How does a small protein get a grip on a surface made largely of loops and crowded with carboxylates? Charged groups are comfortable in water, so a binder has to repay whatever solvation it takes away, while also fitting the nonpolar side chains between them. That was the problem posed by this site on a CBS domain-containing protein from Myxococcota.

The target had this sequence: MSESSDTIAEIMSVDLVTVTEEQRLSHVRQLMSEHKIHHVPVVRDGACIGLISSTDLMRVNWGDLYSQTEAVTDALLDTVSIRDAMQEDLRVIHRDTSVVEAARLFADGMYHSLPVVDDDDRLVGMLTTTDLLRYLLRFAPGA

The starting binder was this nanobody: DVQLVESGGGLVQPGGSLRLSCAASESIFPILRLAWYRQGPGEQRELVAVIRIGGKADYADSVKGRFTISRDNAKNMVYLLMSNLRPEDTAVYYCNREGRRPWGQGTQVTVSS

Computed backbone of the complex, before any changes:
């Protein structure tokens, strides 16, 4: 078993759905629904500059927890720019981080997903708790 | 947000060395960039050095070859090793995440003969 030397680059999600600051916040909601994802990185010239979560969308759409139509929801979302809705306290993880070190970071419960970046701050992937669980299952009995 | 607290400043003669320390309230491991800034008497705050998550560092031209930024993830510390200090390096030094509020109190470095 070589699991202690494996990096997150080997297990991370690389088929990314991203947005730019110029796009509408309703587009983010649509992408989350279509791709069944809860976090969308915001990029500028390949660099990760932010992250939008489904929780961030709920904060913008505060008080409309029982929205009846997508049109009403999207109209409310589009009153706020992606830049204003995205998380300002961007946290990331480097692609060469070991799986064990990443698991240690996630085990404290502070993170459910993190953008993965390279040495030049370019977005190269997303690491999720699901990715870590799938990795663990590779070593489970019957694998 | 992470809190960053500076220490290690003092009075030193020209040509001397100091190591500044920056203690973080939580893991610095997921933080993209950490930096040292300084503000001299009557001057604007300026970037001195930045260290990226992968370990790459960049420096202002005025300090290249004399200053070294580093990070110790196990101790949640960022350091600035200053060598061959000059009177113009006299400033309050701040540790920060790319200019984000709030700024710490900083640590005073005074270089005088």
């Amino acid at each position: 078993m070589s699991e202690s030397s494996d990096t997150i680059a080997e297990i991370m999600s690389v088929d990314l759905v991203t947005v730019t600051e110029e796009q509408r916040l309703s587009h983010v909601r649509q992408l989350m629904s279509e791709h069944k994802i809860h976090h969308v990185p915001v990029v500028r010239d390949g660099a990760c500059i932010g992250l939008i979560s489904s929780t961030d969308l709920m904060r913008v759409n505060w008080g409309d927890l029982y929205s009846q139509t997508e049109a009403v929801t999207d109209a409310l979302l589009d009153t706020v720019s992606i830049r204003d809705a995205m998380q300002e306290d961007l946290r990331v993880i480097h692609r060469d981080t070991s799986v064990v070190e990443a698991a240690r970071l996630f085990a404290d419960g502070m993170y459910h997903s993190l953008p993965v970046v390279d040495d030049d701050d370019r977005l190269v992937g997303m690491l999720t708790t699901t990715d870590l669980l799938r990795y663990l299952l590779r070593f489970a009995p019957g694998a | 947000d992470v809190q960053l607290v500076e220490s290690g400043g003092g009075l030193v003669q020209p040509g001397g060395s100091l190591r500044l320390s920056c203690a973080a309230s939580e893991s610095i491991f997921p933080i993209l960039r950490l930096a040292w800034y300084r503000q001299g008497p009557g001057e604007q705050r300026e970037l001195v050095a930045v260290i990226r998550i992968g370990g790459k560092a960049d420096y202002a031209d005025s300090v290249k070859g004399r200053f070294t930024i580093s990070r110790d993830n196990a101790k949640n510390m960022v350091y600035l090793l200053m060598s061959n200090l000059r009177p113009e390096d006299t400033a309050v030094y701040y540790c920060n995440r790319e200019g984000r509020r709030p700024w710490g109190q900083g640590t005073q470095v005074t270089v005088s003969s």

Every structure and binding effect you will meet here was computed, and none was measured. Residues are numbered sequentially along each chain, without an antibody numbering scheme. Each design was made from the running best, initially the starting nanobody, and compared with it.

We begin in the binder's CDR1, with P30M and I31S together. P30 had rested against target R91 and shared a backbone hydrogen bond with target V92, while I31 only grazed R91. Following these swaps, the binder was predicted to bind far less tightly. It had no reliable pose, meaning no placement on the target from which to read new contacts. Losing proline's rigidity or isoleucine's bulk might have unsettled the loop, but the two could not be separated.

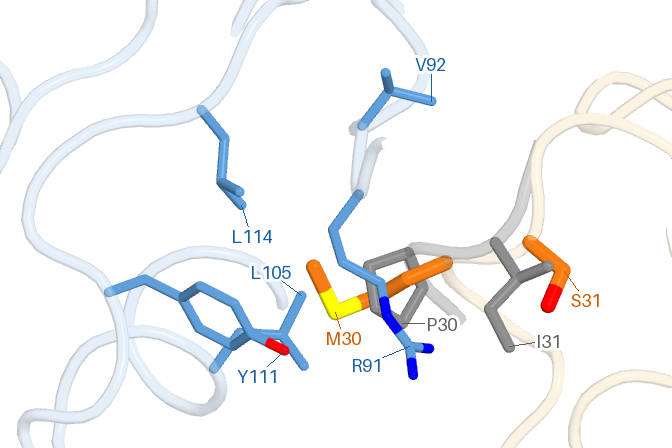
P30M and I31S near target R91, V92 and Y111, with old side chains in gray, new ones in orange and target residues in blue. Only one of the repeated predictions is pictured each time, with dashes for its possible hydrogen bonds; the text counts only contacts that most of the models share.

Next came R97F in CDR3. The binder's arginine had formed a salt bridge with target D89 and a hydrogen bond to the backbone of target L90, despite lying near the positive target R91. Modeling suggested that the binder lost affinity upon this swap. Its placement became uncertain, plausibly because a phenyl ring offers neither a charge nor a hydrogen-bond donor.

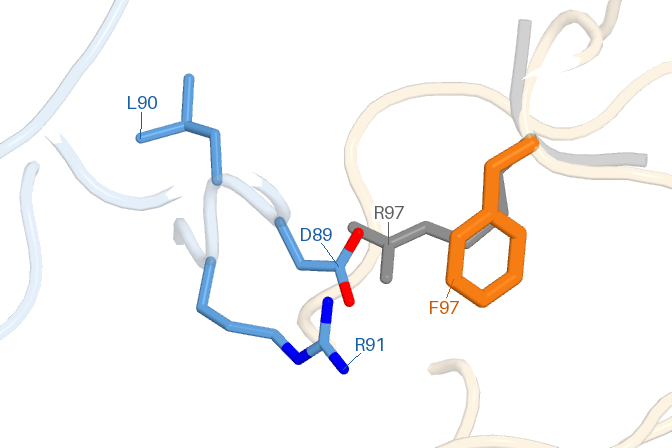
R97F beside target D89, L90 and R91.

Further along CDR3, R100E reversed the charge of an arginine that had hydrogen-bonded to the backbone of target E88. The mutant was expected to bind far less avidly than the running best. No dependable pose emerged. Glutamate cannot donate that bond, and it may also have been repelled by target E88 and D89.

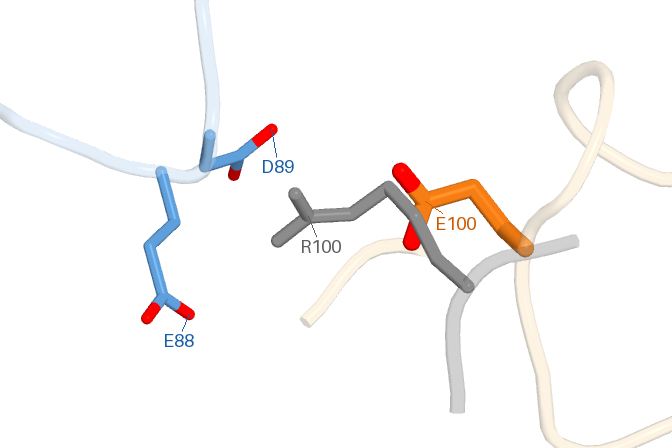
R100E near target E88 and D89.

P30R with I31F returned to the binder's proline against target R91 and V92, and to the isoleucine that skimmed R91. For this binder, the pair was predicted to hinder binding. The complex was left undefined. Both replacements were larger, and one brought positive charge toward target R91, so crowding and repulsion were each possible.

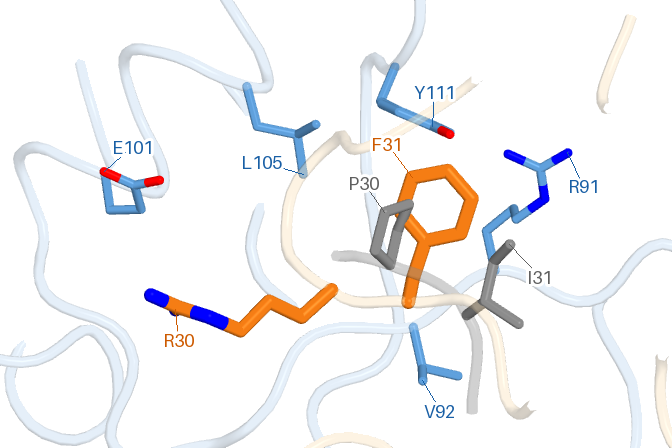
P30R and I31F, laid onto the earlier design's pose, near target R91, V92 and L105.

In CDR2, G54R put a long side chain on a glycine that had only brushed target H94 and D119. Following this swap, the modeled binder held the target less tightly. It found no trustworthy pose. An arginine near an aspartate sounds attractive, but the loop may have needed glycine's small size or its unusual backbone freedom.

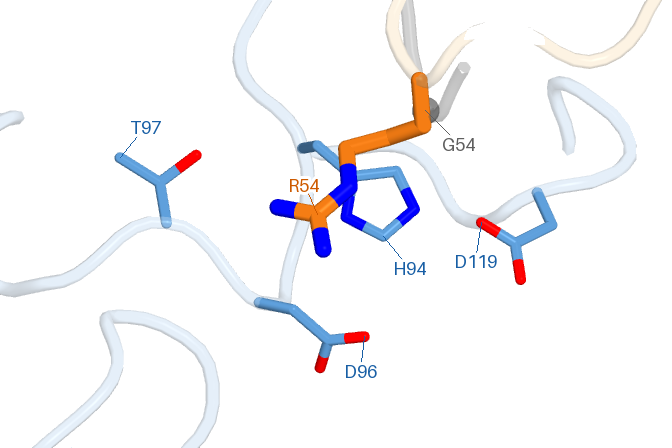
G54R near target H94, D96 and D119.

Next door, the binder's I53 had nestled against target V92, I93 and H94, and the swap was I53Q. Modeling suggested a loss of affinity. The binder's position was unresolved, and the likely cost was putting a flexible, polar amide where a branched hydrocarbon had fitted a largely nonpolar patch.

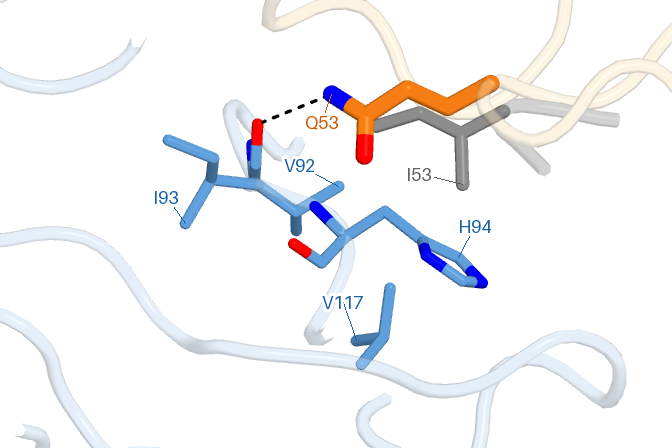
I53Q beside target V92, I93 and H94.

Another design combined P30F with R100D, replacing the binder's proline at target R91 and V92 and its arginine at the backbone of target E88. This mutant was expected to bind less avidly than the running best. No pose could be trusted. An acid at position 100 had again accompanied a loss, though a smaller one than with R100E, and the bulky ring at position 30 could also have contributed.

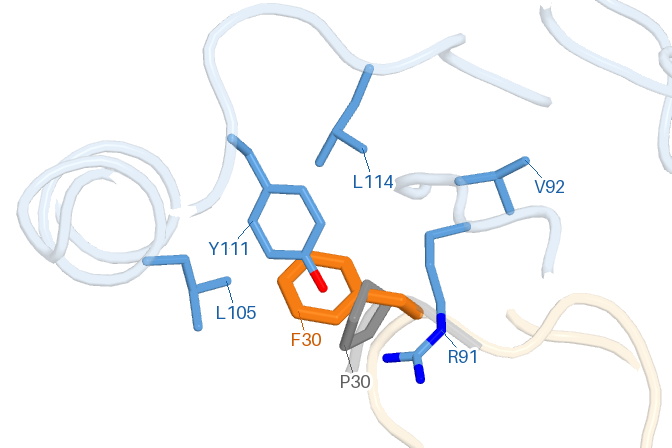
P30F near target R91, V92 and Y111.

R52K kept the positive charge on a CDR2 residue that had made only glancing contact with target D119, D120 and D121. For this binder, the swap hindered predicted binding. The pose became unreliable, which such faint contacts hardly explained. Perhaps arginine's broad guanidinium group suited the cluster of acids better than lysine's compact amine.

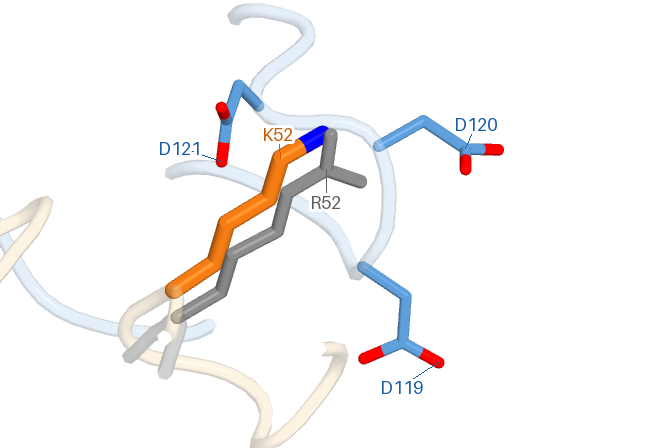
R52K beside target D119, D120 and D121.

R33K and R52T then changed that same arginine along with one in CDR1, the binder's R33, which had formed a salt bridge with target D121. Following these swaps, the binder was predicted to bind far less tightly. No credible placement remained. Both guanidinium groups facing the acidic loop were gone, a reasonable explanation, although neither swap could be blamed alone.

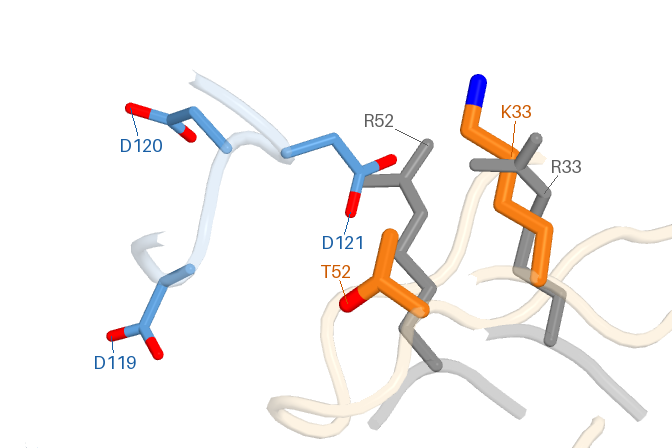
R33K and R52T near target D119, D120 and D121.

R97N offered a neutral amide in place of the binder's arginine that had reached target D89 and the backbone of L90. Modeling suggested that the binder lost affinity. Here too the pose was in doubt. Asparagine can donate hydrogen bonds, so the result pointed toward arginine's charge or reach as the missing ingredient.

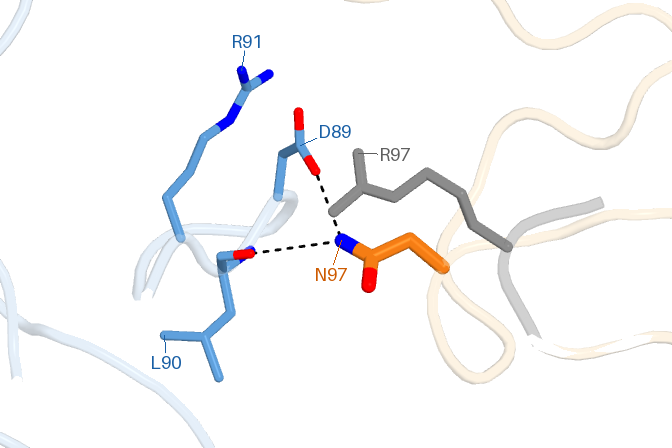
R97N beside target D89, L90 and R91.

Back in CDR1 came F29L with P30N. The binder's F29 had lain across target I93, T97, E101 and L105, and P30 against target R91 and V92. The mutant was expected to bind more avidly, and it became the running best. L29 covered less of the target, touching T97 and E101. N30 kept the backbone bond to target V92, leaned on R91 and L105, and added hydrogen bonds to R91 and Y111. Those bonds offered an appealing explanation, but the smaller leucine might also have helped the loop settle. Both swaps were carried forward.

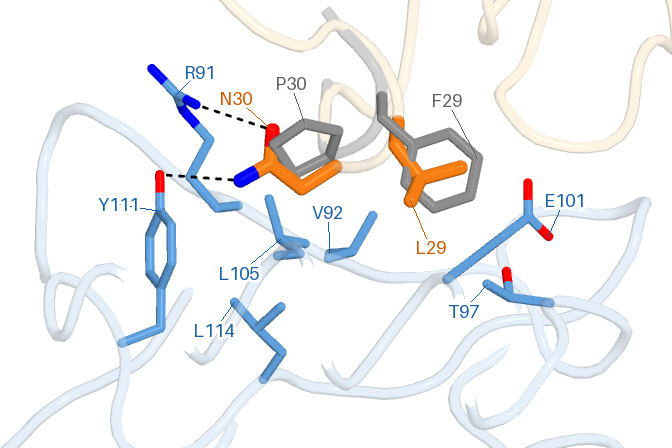
F29L and P30N among target R91, V92, T97, E101, L105 and Y111.

On that new background came L32I and R33Y. The binder's L32 had sat against target V92 and D121, and R33 had paired with D121. For this binder, the swaps were predicted to hinder binding severely. There was no dependable pose. Tyrosine could not supply the salt bridge, and isoleucine's branch close to the backbone may have fitted poorly as well.

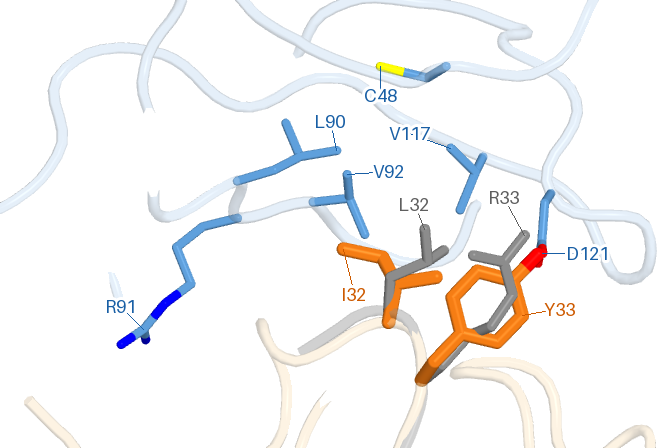
L32I and R33Y, laid onto the earlier design's pose, near target V92, V117 and D121.

R33N with R97E replaced the binder's salt-bridge partners for target D121 and D89, respectively. Following these swaps, the modeled binder held the target far less tightly. Its placement was unresolved. Glutamate might in principle have paired with target R91, but any such benefit was apparently outweighed by giving up both bridges and setting an acid beside D89.

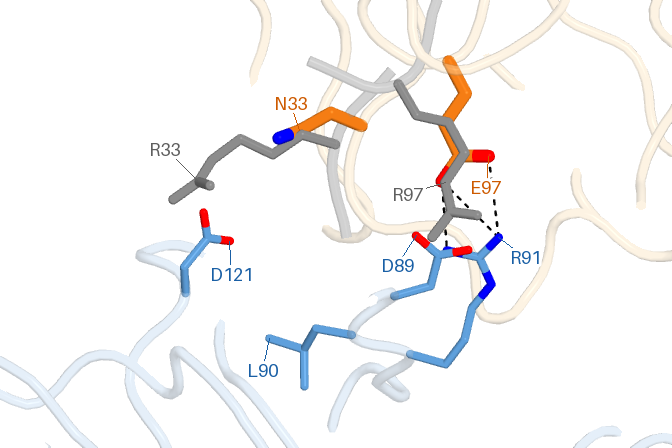
R33N and R97E near target D89, R91 and D121.

Then came N30T alone. The binder's asparagine had hydrogen-bonded to target R91 and Y111, touched R91 and L105, and held V92 backbone to backbone. Modeling suggested that the binder gained affinity, and this design became the running best. Threonine kept those hydrogen bonds and now nestled against target R91 and Y111. Elsewhere, binder K56 came to rest on target D119, while binder L29 slipped away from target T97. With both a hydroxyl and a methyl group, threonine probably combined the polar contacts with a snugger fit.

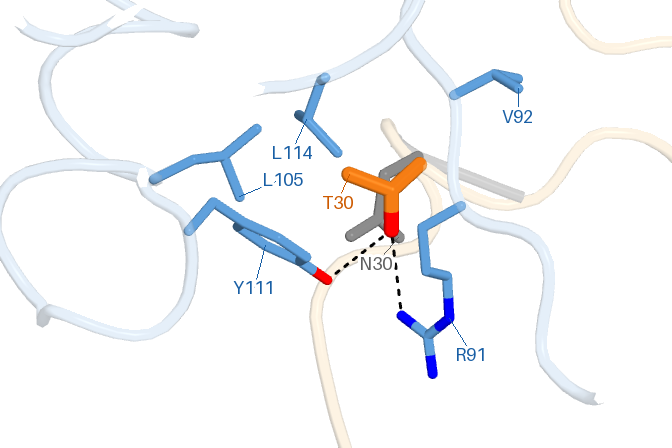
N30T among target R91, V92, L105 and Y111.

I31L and R97T followed, changing the binder's isoleucine that grazed target R91 and its arginine that paired with target D89. The mutant was expected to bind less avidly than the running best. This time there were contacts to inspect. L31 did settle against target R91, but T97 made no lasting contact, and binder R100 lost its bond to the backbone of target E88. The added packing seemingly could not make up for a loosened CDR3.

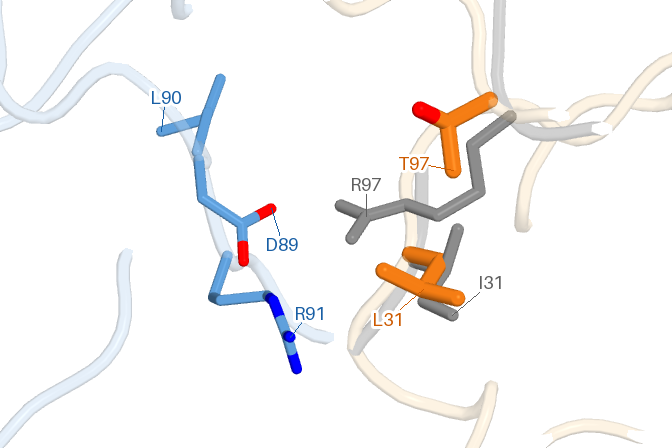
I31L and R97T beside target D89, L90 and R91.

G54R was then tried on the current running best, where the binder's glycine still only skimmed target H94 and D119. For this binder, the swap was predicted to hinder binding greatly. R54 lay against target H94, and binder R97 gained a hydrogen bond to the backbone of target L90. However, binder I53 came off target V92 and I93, and binder K56 no longer rested on target D119. The arginine appeared to have displaced CDR2, making its own contact at its neighbors' expense.

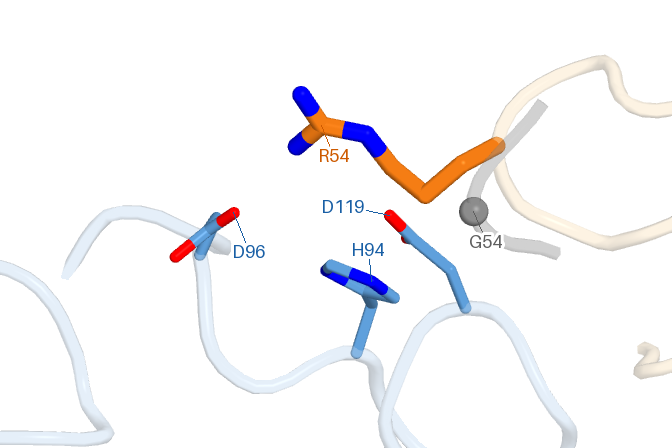
G54R beside target H94, D96 and D119.

T30N with G54Q changed the binder's threonine, bonded to target R91, Y111 and V92, and the same glycine near target H94 and D119. Following these swaps, the binder was predicted to bind far less tightly. No reliable pose survived. Restoring asparagine presumably gave back the earlier gain, but the otherwise identical design with G54 had kept a defined pose. That implicated glutamine and strengthened the case for glycine here.

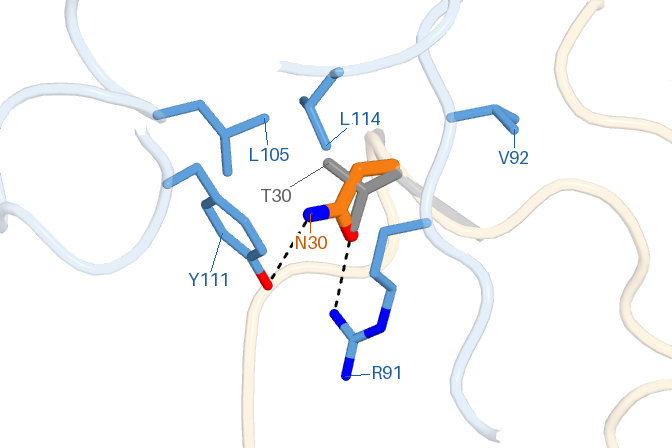
T30N near target R91, V92 and Y111.

The overall best was therefore the N30T design, which differed from the start by F29L and P30T. Its modeled interface was confident, and it was predicted to bind far better than the starting nanobody.

Its sequence was: DVQLVESGGGLVQPGGSLRLSCAASESILTILRLAWYRQGPGEQRELVAVIRIGGKADYADSVKGRFTISRDNAKNMVYLLMSNLRPEDTAVYYCNREGRRPWGQGTQVTVSS

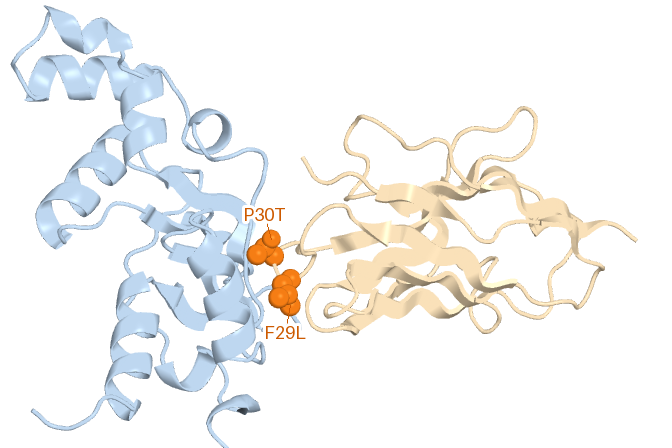
The final complex, with the target in pale blue, the binder in pale orange and the side chains that differ from the start as orange spheres.

So what did this target want? At the center, the predictions favored a small polar residue at binder position 30, with threonine ahead of asparagine, hydrogen-bonding to target R91 and Y111 while its backbone paired with V92. Designs with bulky residues there fared worse, though each also carried another swap. Around it, they favored nonpolar side chains: L29 on target E101 and L105, L32 on V92 and D121, and I53 on V92, I93 and H94. Of those, only position 53 was tested alone.

Along the acidic edges, the predictions favored long, positive side chains. In the final model, binder R33 and R52 both formed salt bridges with target D121, binder R97 paired with target D89, and binder R100 reached the backbone of target E88. Binder K56 paired with target D120 and binder E26 with target R91, though neither was varied.

The predictions argued against replacing those arginines, even with lysine at position 52, and against acids facing target E88 and D89. They also argued against a polar replacement for I53 or a long side chain at position 54. They favored keeping that glycine, and placing positive charge where it could reach a partner without disturbing the packing beside it.